Reshaping a nanobody against a bacterial monooxygenase

The site on this bacterial monooxygenase mixes greasy and polar chemistry. Leucine, valine and alanine side chains on its helices and loops lie among glutamates and an asparagine, so a binder has to cover nonpolar surface without leaving polar groups stripped of both water and partners. The binder here is a nanobody of 126 residues. All structures and effects on binding described below are computed predictions, and none is a laboratory measurement.

Target sequence: MHVQVVNFNLEGISRAEYETVCNELAEAFAALPGLVSKHWLADEKNNTYGGVYIWKTREAYDAFVNSELFAGVGANPALANLSSKDFDVLEAPSRVTRGWC

Starting nanobody sequence: QVQLVESGGGLVQPGGSLRLSCAASGFHFILWAMNWVRQPPGKGLEWVSGIDSLAGTKTYADSVEGRFTIIRDNDKKMVYLQMTSLKTEDTAVYYCAKDTGGRPSERNLDPRLESEGQGTQVTVSS

Structure prediction before any mutation:
């Protein structure tokens, strides 16, 4: 199990325009091999958006960050200051809180 | 696999109009800038126009600015080139191309641009 947190700022597009993009891409993300779940994030007040990705394996995460899909997100100037952090998951405590799949 | 299918070319007289279409598939269209390039008879490829993916900013070669309009439809995954006031110098095969980023690469035709279609012939002649 591997967790990825992506954040960025919108530049030149609104929250509503961003949500339209997200809705178009949602099925492409749902079809990613080894993606357990993704939360699509919005903080309009601070202009901070992104996603929390739960990956079944490190290998699934690695494949995604090298994909055309992630390259398209990372190269897009409307999604500015993109950061991506990844984490191993501490199994025992995560199981207690139902955060292990 | 990236697939691009151009259409809408034809024979027109100088001063005429045409609209070219490009149907795109095999990639996440909304994330990538798109370009029109052309190949005049006996010449190499020359960049015509480009459009950003999200912001939708349009750019044009000097030779076509004011006469051509690039349009994208993200829902239909289509790119168009509306051409007006056509000149004999506009005679070429026209190709659409996926860019390698979210903003068109107007000055360098990236050798990795995927121009997978056969193009569409535009002939401007009396």
């Amino acid at each position: 199990m591997h967790v990825q947190v992506v954040n960025f700022n919108l530049e030149g597009i609104s929250r509503a325009e961003y949500e339209t993009v997200c809705n178009e891409l949602a099925e492409a993300f749902a079809a990613l091999p080894g993606l357990v779940s993704k939360h699509w994030l919005a903080d309009e007040k601070n202009n901070t958006y992104g996603g929390v990705y739960i990956w079944k394996t490190r290998e699934a995460y690695d494949a995604f960050v090298n994909s055309e899909l992630f390259a398209g997100v990372g190269a897009n100037p409307a999604l500015a200051n993109l950061s991506s952090k990844d984490f191993d998951v501490l199994e025992a405590p995560s199981r207690v809180t139902r955060g292990w799949c | 696999q990236v697939q691009l299918v151009e259409s809408g070319g034809g024979l027109v007289q100088p001063g005429g109009s045409l609209r070219l279409s490009c149907a795109a598939s095999g990639f996440h269209f909304i994330l990538w800038a798109m370009n029109w390039v052309r190949q005049p008879p006996g010449k190499g490829l020359e960049w015509v126009s480009g459009i950003d993916s999200l912001a939708g900013t349009k750019t044009y070669a000097d030779s076509v600015e004011g006469r051509f309009t690039i349009i994208r439809d993200n829902d239909k995954k289509m790119v168009y080139l509306q051409m007006t006031s056509l000149k004999t110098e506009d005679t070429a095969v026209y190709y659409c191309a996926k860019d390698t980023g979210g903003r068109p690469s107007e000055r360098n035709l990236d050798p990795r641009l995927e121009s997978e279609g056969q193009g569409t012939q535009v002939t401007v002649s009396s």

Numbering is sequential along each chain and follows no antibody scheme. At the start, the nanobody's His28 and Trp32 hydrogen-bond to target Glu68, while Ser53 and a backbone contact at Leu31 engage target Asn76. Nanobody Ile30, Leu31 and Leu54 lie against largely nonpolar surface, and Arg103 rests on target Pro77. Each candidate is made from the running best, initially this design, and compared with it. All substitutions are in the nanobody.

L31D+G102V gives a large predicted loss. Leu31 sits against target Leu25, Gly72 and Val73, while Gly102 skims target Ala75, Asn76 and Pro77. The candidate cannot be placed reliably on the target, so its contacts are unknown. Burying a carboxylate among nonpolar groups is a likely cost, although valine could also crowd a spot where glycine fits.

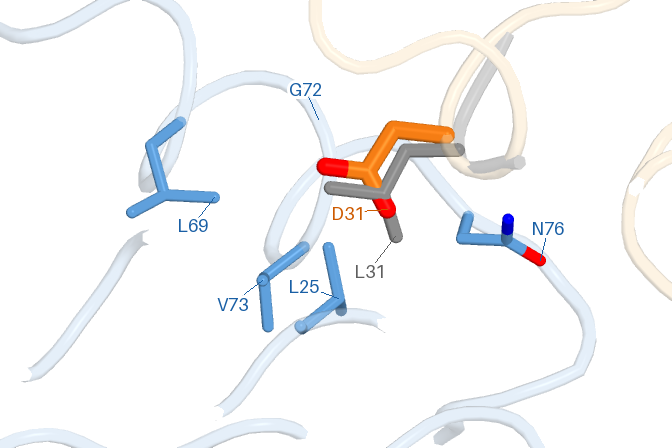
L31D laid onto the earlier pose, with the old side chain gray, the new one orange, and target Leu25, Gly72, Val73 and Asn76 blue. Throughout, dashed lines are the polar contacts of just the one model drawn; some don't hold up in repeat predictions, and the text doesn't count them.

H28M+R103Y is predicted to bind far more weakly. His28 lies against target Leu25 and Leu69 as well as bonding to Glu68, and Arg103 meets target Pro77. No dependable arrangement emerges for the new pair. Methionine keeps nonpolar bulk but has no side-chain donor for a glutamate, which may matter, though the tyrosine's share cannot be separated.

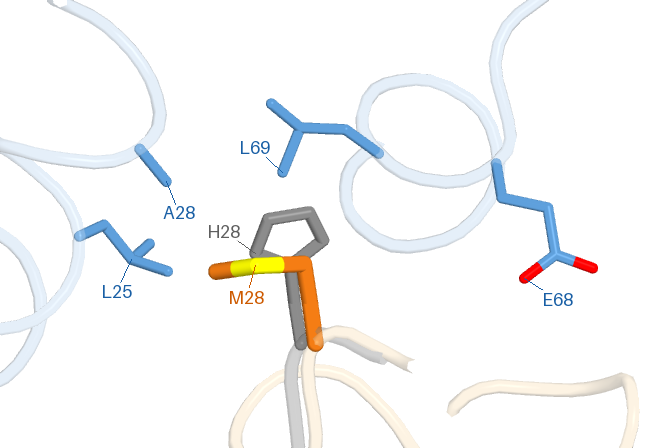
H28M beside target Leu25, Ala28, Glu68 and Leu69.

With H28F+W32H, predicted affinity is lower. Both original residues hydrogen-bond to target Glu68, and Trp32 also covers target Ala71 and Gly72. The new binding geometry is uncertain. Phenylalanine lacks the ring nitrogens of histidine, and histidine offers less surface than tryptophan, so simply keeping aromatic rings here appears insufficient.

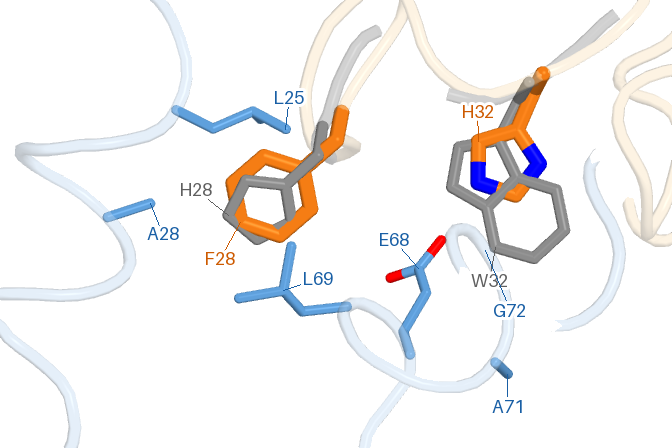
H28F+W32H with target Leu25, Glu68, Leu69, Ala71 and Gly72.

T100E+P104T leaves predicted binding about the same. Neither position makes lasting contact with the target before or after, which fits their tolerance of an added charge and a lost proline. The starting design remains the running best.

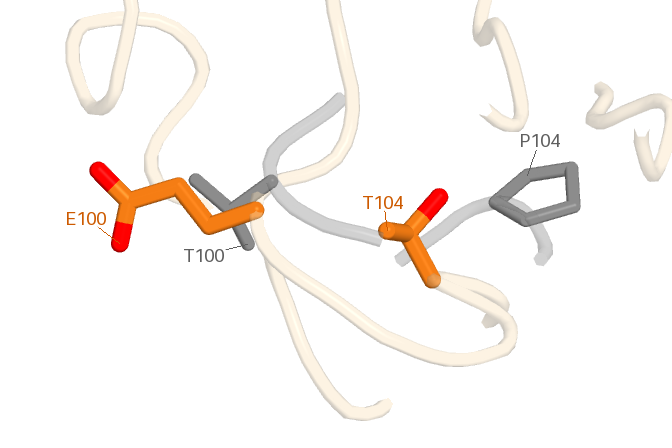
T100E+P104T, with no target residue near enough to be drawn.

R107E+D110Q is predicted to boost binding. These positions lie in the nanobody's long third binding loop, and neither the old nor the new residues steadily engage the target. The pair makes the nanobody more negative and might alter the loop's shape, but the contacts do not explain the gain. Both substitutions are carried forward in the new running best.

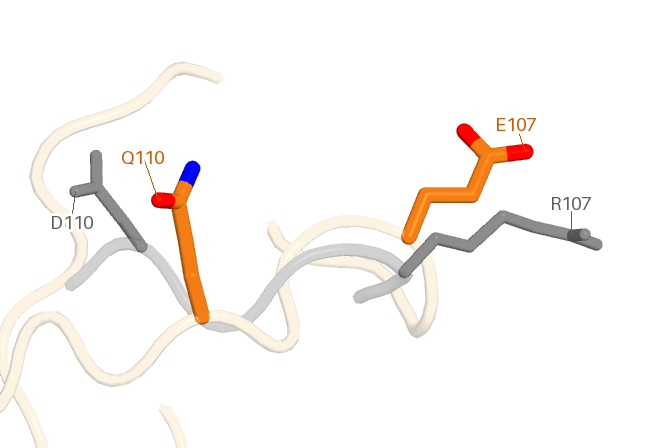
R107E+D110Q, with the earlier nanobody laid onto the new pose and no target residue close enough to show.

For L31Q+W32K, the predicted effect is strongly negative. The candidate gives up the leucine that meets target Leu25 and Val73 and the indole that spans target Glu68, Ala71 and Gly72, and it has no trustworthy placement. Lysine could in principle pair with the glutamate, but flexible polar chains are probably poor replacements for these nonpolar surfaces.

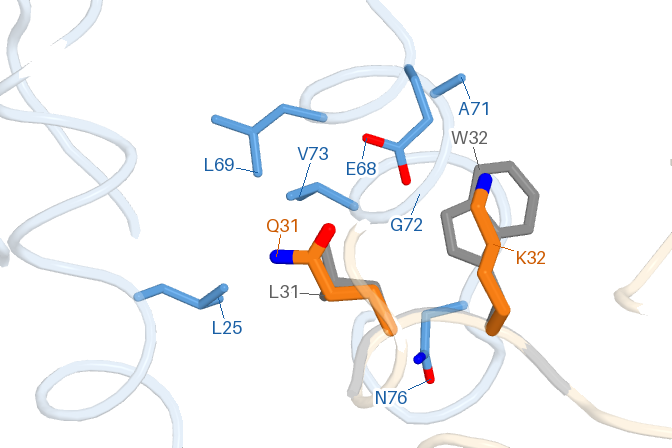
L31Q+W32K laid onto the earlier pose, among target Leu25, Glu68, Ala71, Gly72, Val73 and Asn76.

L54V+R103D brings a predicted loss. Leu54 reaches target Ile13, Val21, Asn76, Ala78 and Leu79, whereas the shorter valine keeps only Ile13 and Val21. Arg103 just grazes target Pro77 in the running best, and aspartate has no lasting contact. Nanobody His28 picks up packing against target Leu25, but the lost reach toward the target's Asn76 loop plausibly outweighs it.

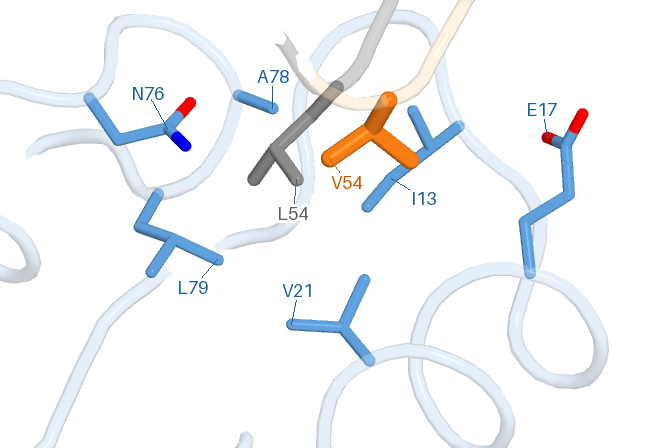
L54V surrounded by target Ile13, Val21, Asn76, Ala78 and Leu79.

F27Q+G102W is predicted to diminish binding greatly. Phe27 leans on target Glu68, and Gly102 lightly brushes target Ala75. With the new complex unresolved, either the missing phenyl ring or the arrival of a bulky indole where there was no side chain could be responsible.

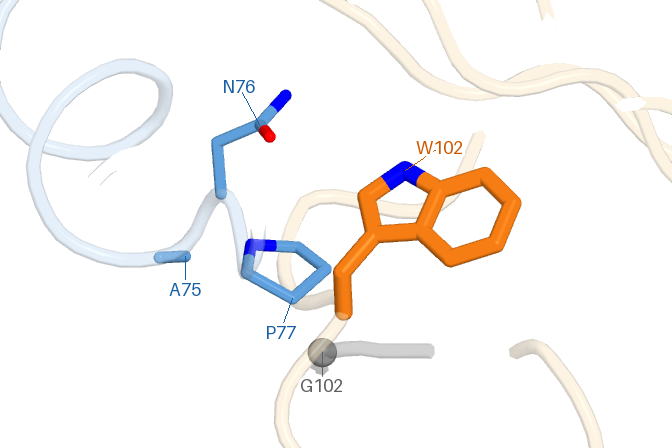
G102W next to target Ala75, Asn76 and Pro77.

Predicted affinity is much lower for A55G+K98T. Ala55 makes only glancing contact with target Gly12 and Ile13, as does Lys98 with target Glu68, and the candidate finds no convincing fit. Such light contacts do not readily explain so large an effect. Added loop flexibility or the removal of a positive charge near the glutamate may contribute.

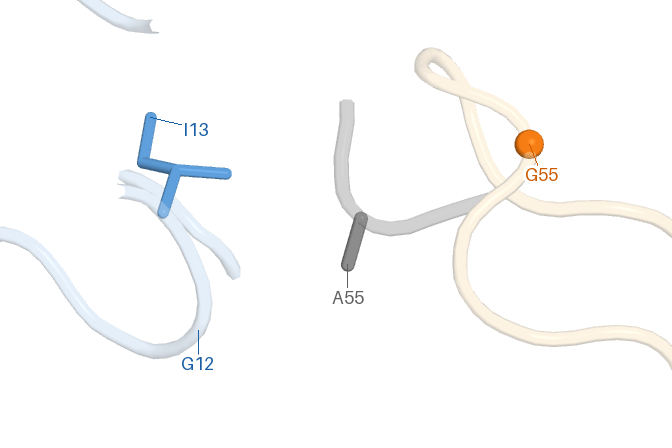
A55G laid onto the earlier pose, near target Gly12 and Ile13.

F27P+L54Y produces a large predicted loss. Phe27 normally rests against target Glu68, and Leu54 fits among target Ile13, Val21 and Leu79, but where their replacements sit is unclear. Tyrosine may be too large for the leucine's space, while proline both removes an aromatic ring and constrains the backbone.

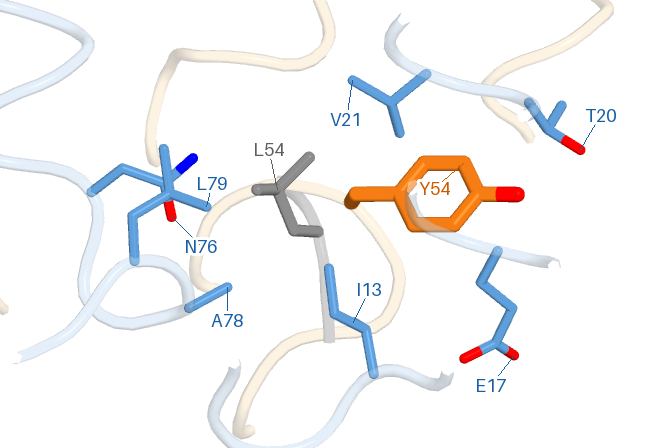
L54Y with target Ile13, Glu17, Thr20, Val21 and Leu79.

W32P+L54Y is predicted to bind much more weakly. Proline cannot reproduce the hydrogen bond from Trp32 to target Glu68 or its broad cover of that helix, and no reliable complex is obtained. Tyrosine at nanobody position 54 is again paired with a proline, so its own cost remains unknown.

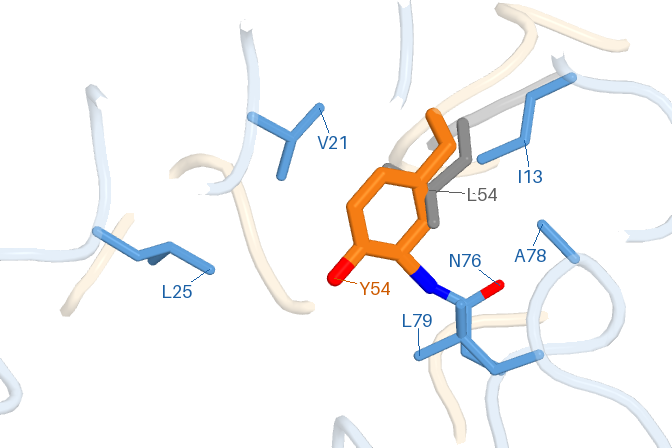
L54Y among target Ile13, Val21, Leu25, Asn76, Ala78 and Leu79.

The predicted effect of W32L+G102M is strongly negative. Leucine is nonpolar but lacks both the indole NH that serves target Glu68 and the flat face over target Ala71 and Gly72. Methionine adds bulk where Gly102 skims target Ala75. The new contacts cannot be assigned, and either substitution could account for the result.

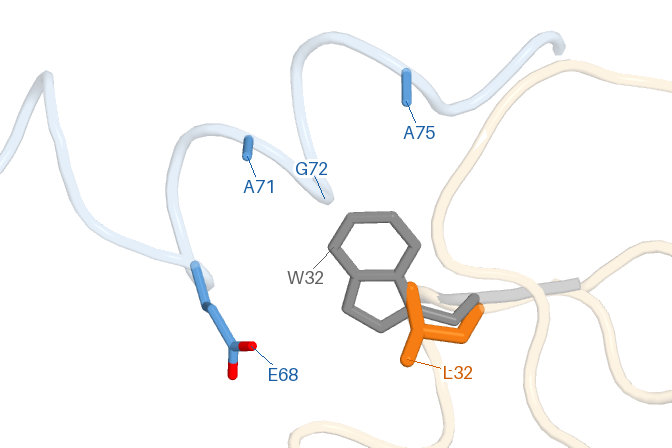
W32L facing target Glu68, Ala71, Gly72 and Ala75.

L54T+A55G is predicted to diminish binding. The broad packing of Leu54 shrinks to a faint touch between threonine and target Ile13, and Gly55 loses the alanine's slight contact with target Gly12 and Ile13. Nanobody His28 gains contact with target Leu25, yet the balance is unfavorable. As with valine, a short, branched side chain at position 54 seems unable to fill the available space.

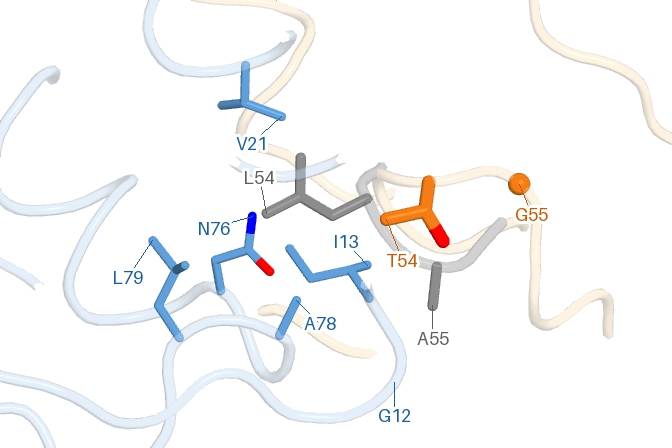
L54T+A55G with target Gly12, Ile13, Val21, Asn76, Ala78 and Leu79.

D52T+S53G gives a large predicted gain. Asp52 has no lasting target contact, whereas Thr52 settles against target Pro77. The hydrogen bond from Ser53 to target Asn76 becomes a backbone hydrogen bond at Gly53. Threonine's methyl group suits a proline ring, and glycine may let the loop approach more closely, although neither substitution is tested alone. Elsewhere, nanobody Ile30 loses its packing against target Glu24, and nanobody Leu54 its packing against target Ile13, which suggests that those contacts are dispensable. This candidate becomes the running best.

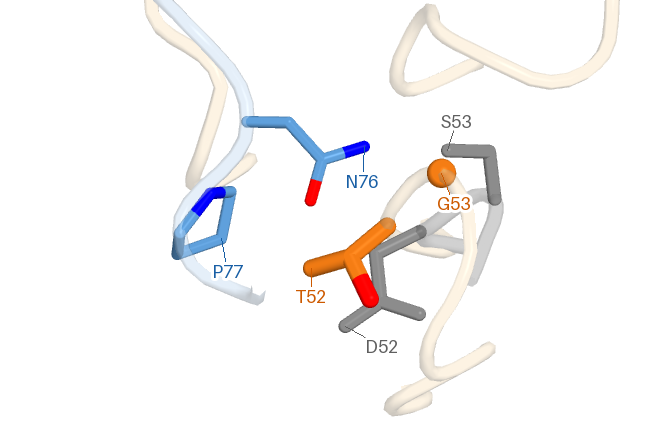
D52T+S53G beside target Asn76 and Pro77.

L113N+E114Y is predicted to bind more weakly. Both positions, near the end of the third binding loop, lack steady target contact in either form. The interface offers no direct explanation, though an effect on the nanobody's own structure is possible.

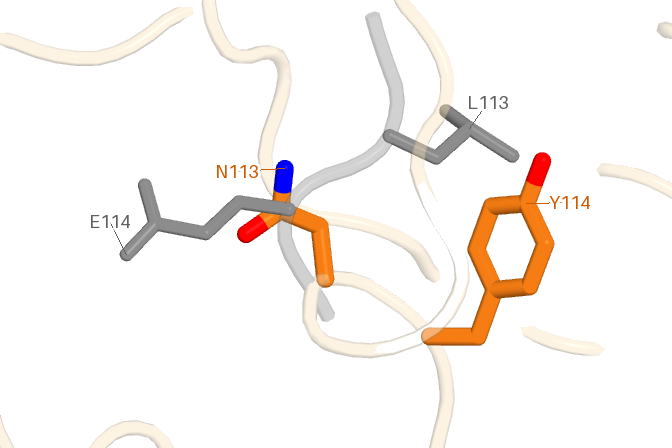
L113N+E114Y, with the earlier nanobody laid onto the new pose and no target residue within drawing range.

With G101Q+E106P, predicted affinity is lower. Gln101 only brushes target Ala75, just as Gly101 does, and position 106 holds no contact as either glutamate or proline. Since the contacts are essentially unchanged, the cause is unclear, but both substitutions restrict backbone freedom and could disturb the loop.

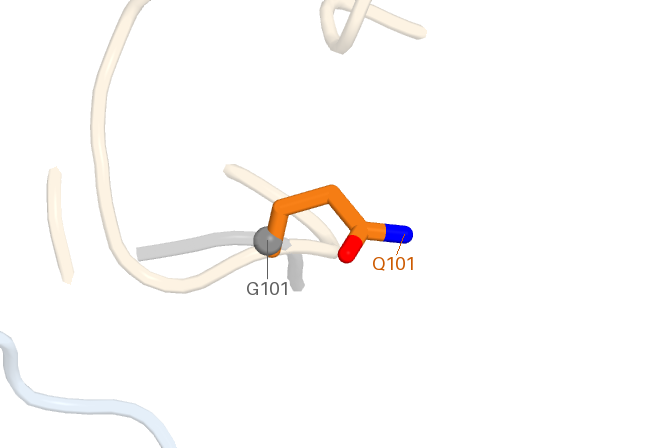
G101Q, with no target residue close enough to appear.

E106P+N108V results in a predicted loss. Neither position engages the target steadily before or after, so the contacts give no reason. Pro106 is shared with the previous candidate and is a reasonable suspect, but it is never tried by itself.

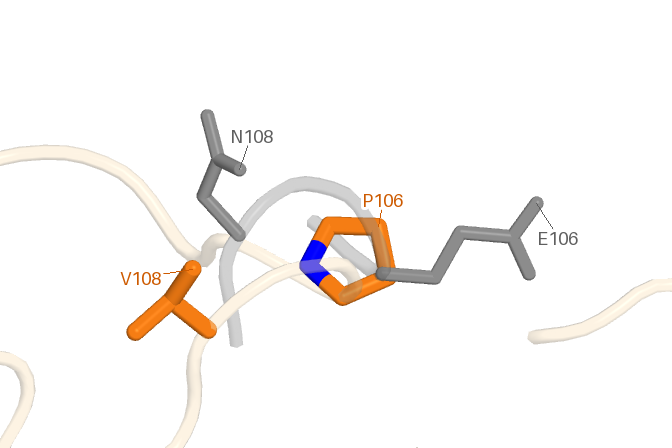
E106P+N108V, with no target residue near enough to be shown.

The best design overall is the D52T+S53G candidate, which carries D52T+S53G+R107E+D110Q relative to the start. It is predicted to bind far more tightly than the starting nanobody, with moderate confidence in the modelled interface.

Final nanobody sequence: QVQLVESGGGLVQPGGSLRLSCAASGFHFILWAMNWVRQPPGKGLEWVSGITGLAGTKTYADSVEGRFTIIRDNDKKMVYLQMTSLKTEDTAVYYCAKDTGGRPSEENLQPRLESEGQGTQVTVSS

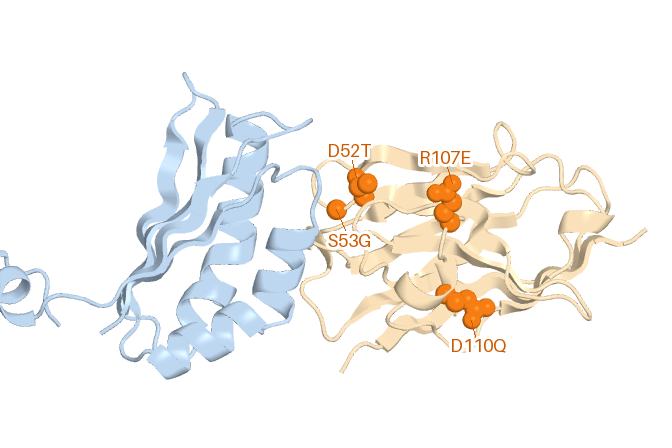
The whole final complex, with the target pale blue, the nanobody pale orange and the side chains that differ from the start as orange spheres.

The predictions favor a binder that covers the target's nonpolar surface while supplying hydrogen bonds to target Glu68 and Asn76. Around Glu68, that means nanobody Phe27 for packing and rings that can donate a hydrogen bond at His28 and Trp32. Aliphatic side chains at nanobody Ile30, Leu31 and Leu54 cover target Val21, Leu25, Val73 and Leu79, with leucine's reach apparently useful at position 54. Facing target Asn76 and Pro77, the favored nanobody pair is a small packing residue, Thr52, beside a backbone hydrogen bond at Gly53. Nanobody Glu107 and Gln110 are also favored together, for reasons the contacts do not reveal.

Because the substitutions come in pairs, advice on what to avoid at any one nanobody position is an inference. The predictions disfavor polar or charged residues at 31, replacement of the rings at 27, 28 and 32, shorter or much bulkier side chains at 54, glycine at 55, added bulk at Gly102 and new prolines in the binding loops.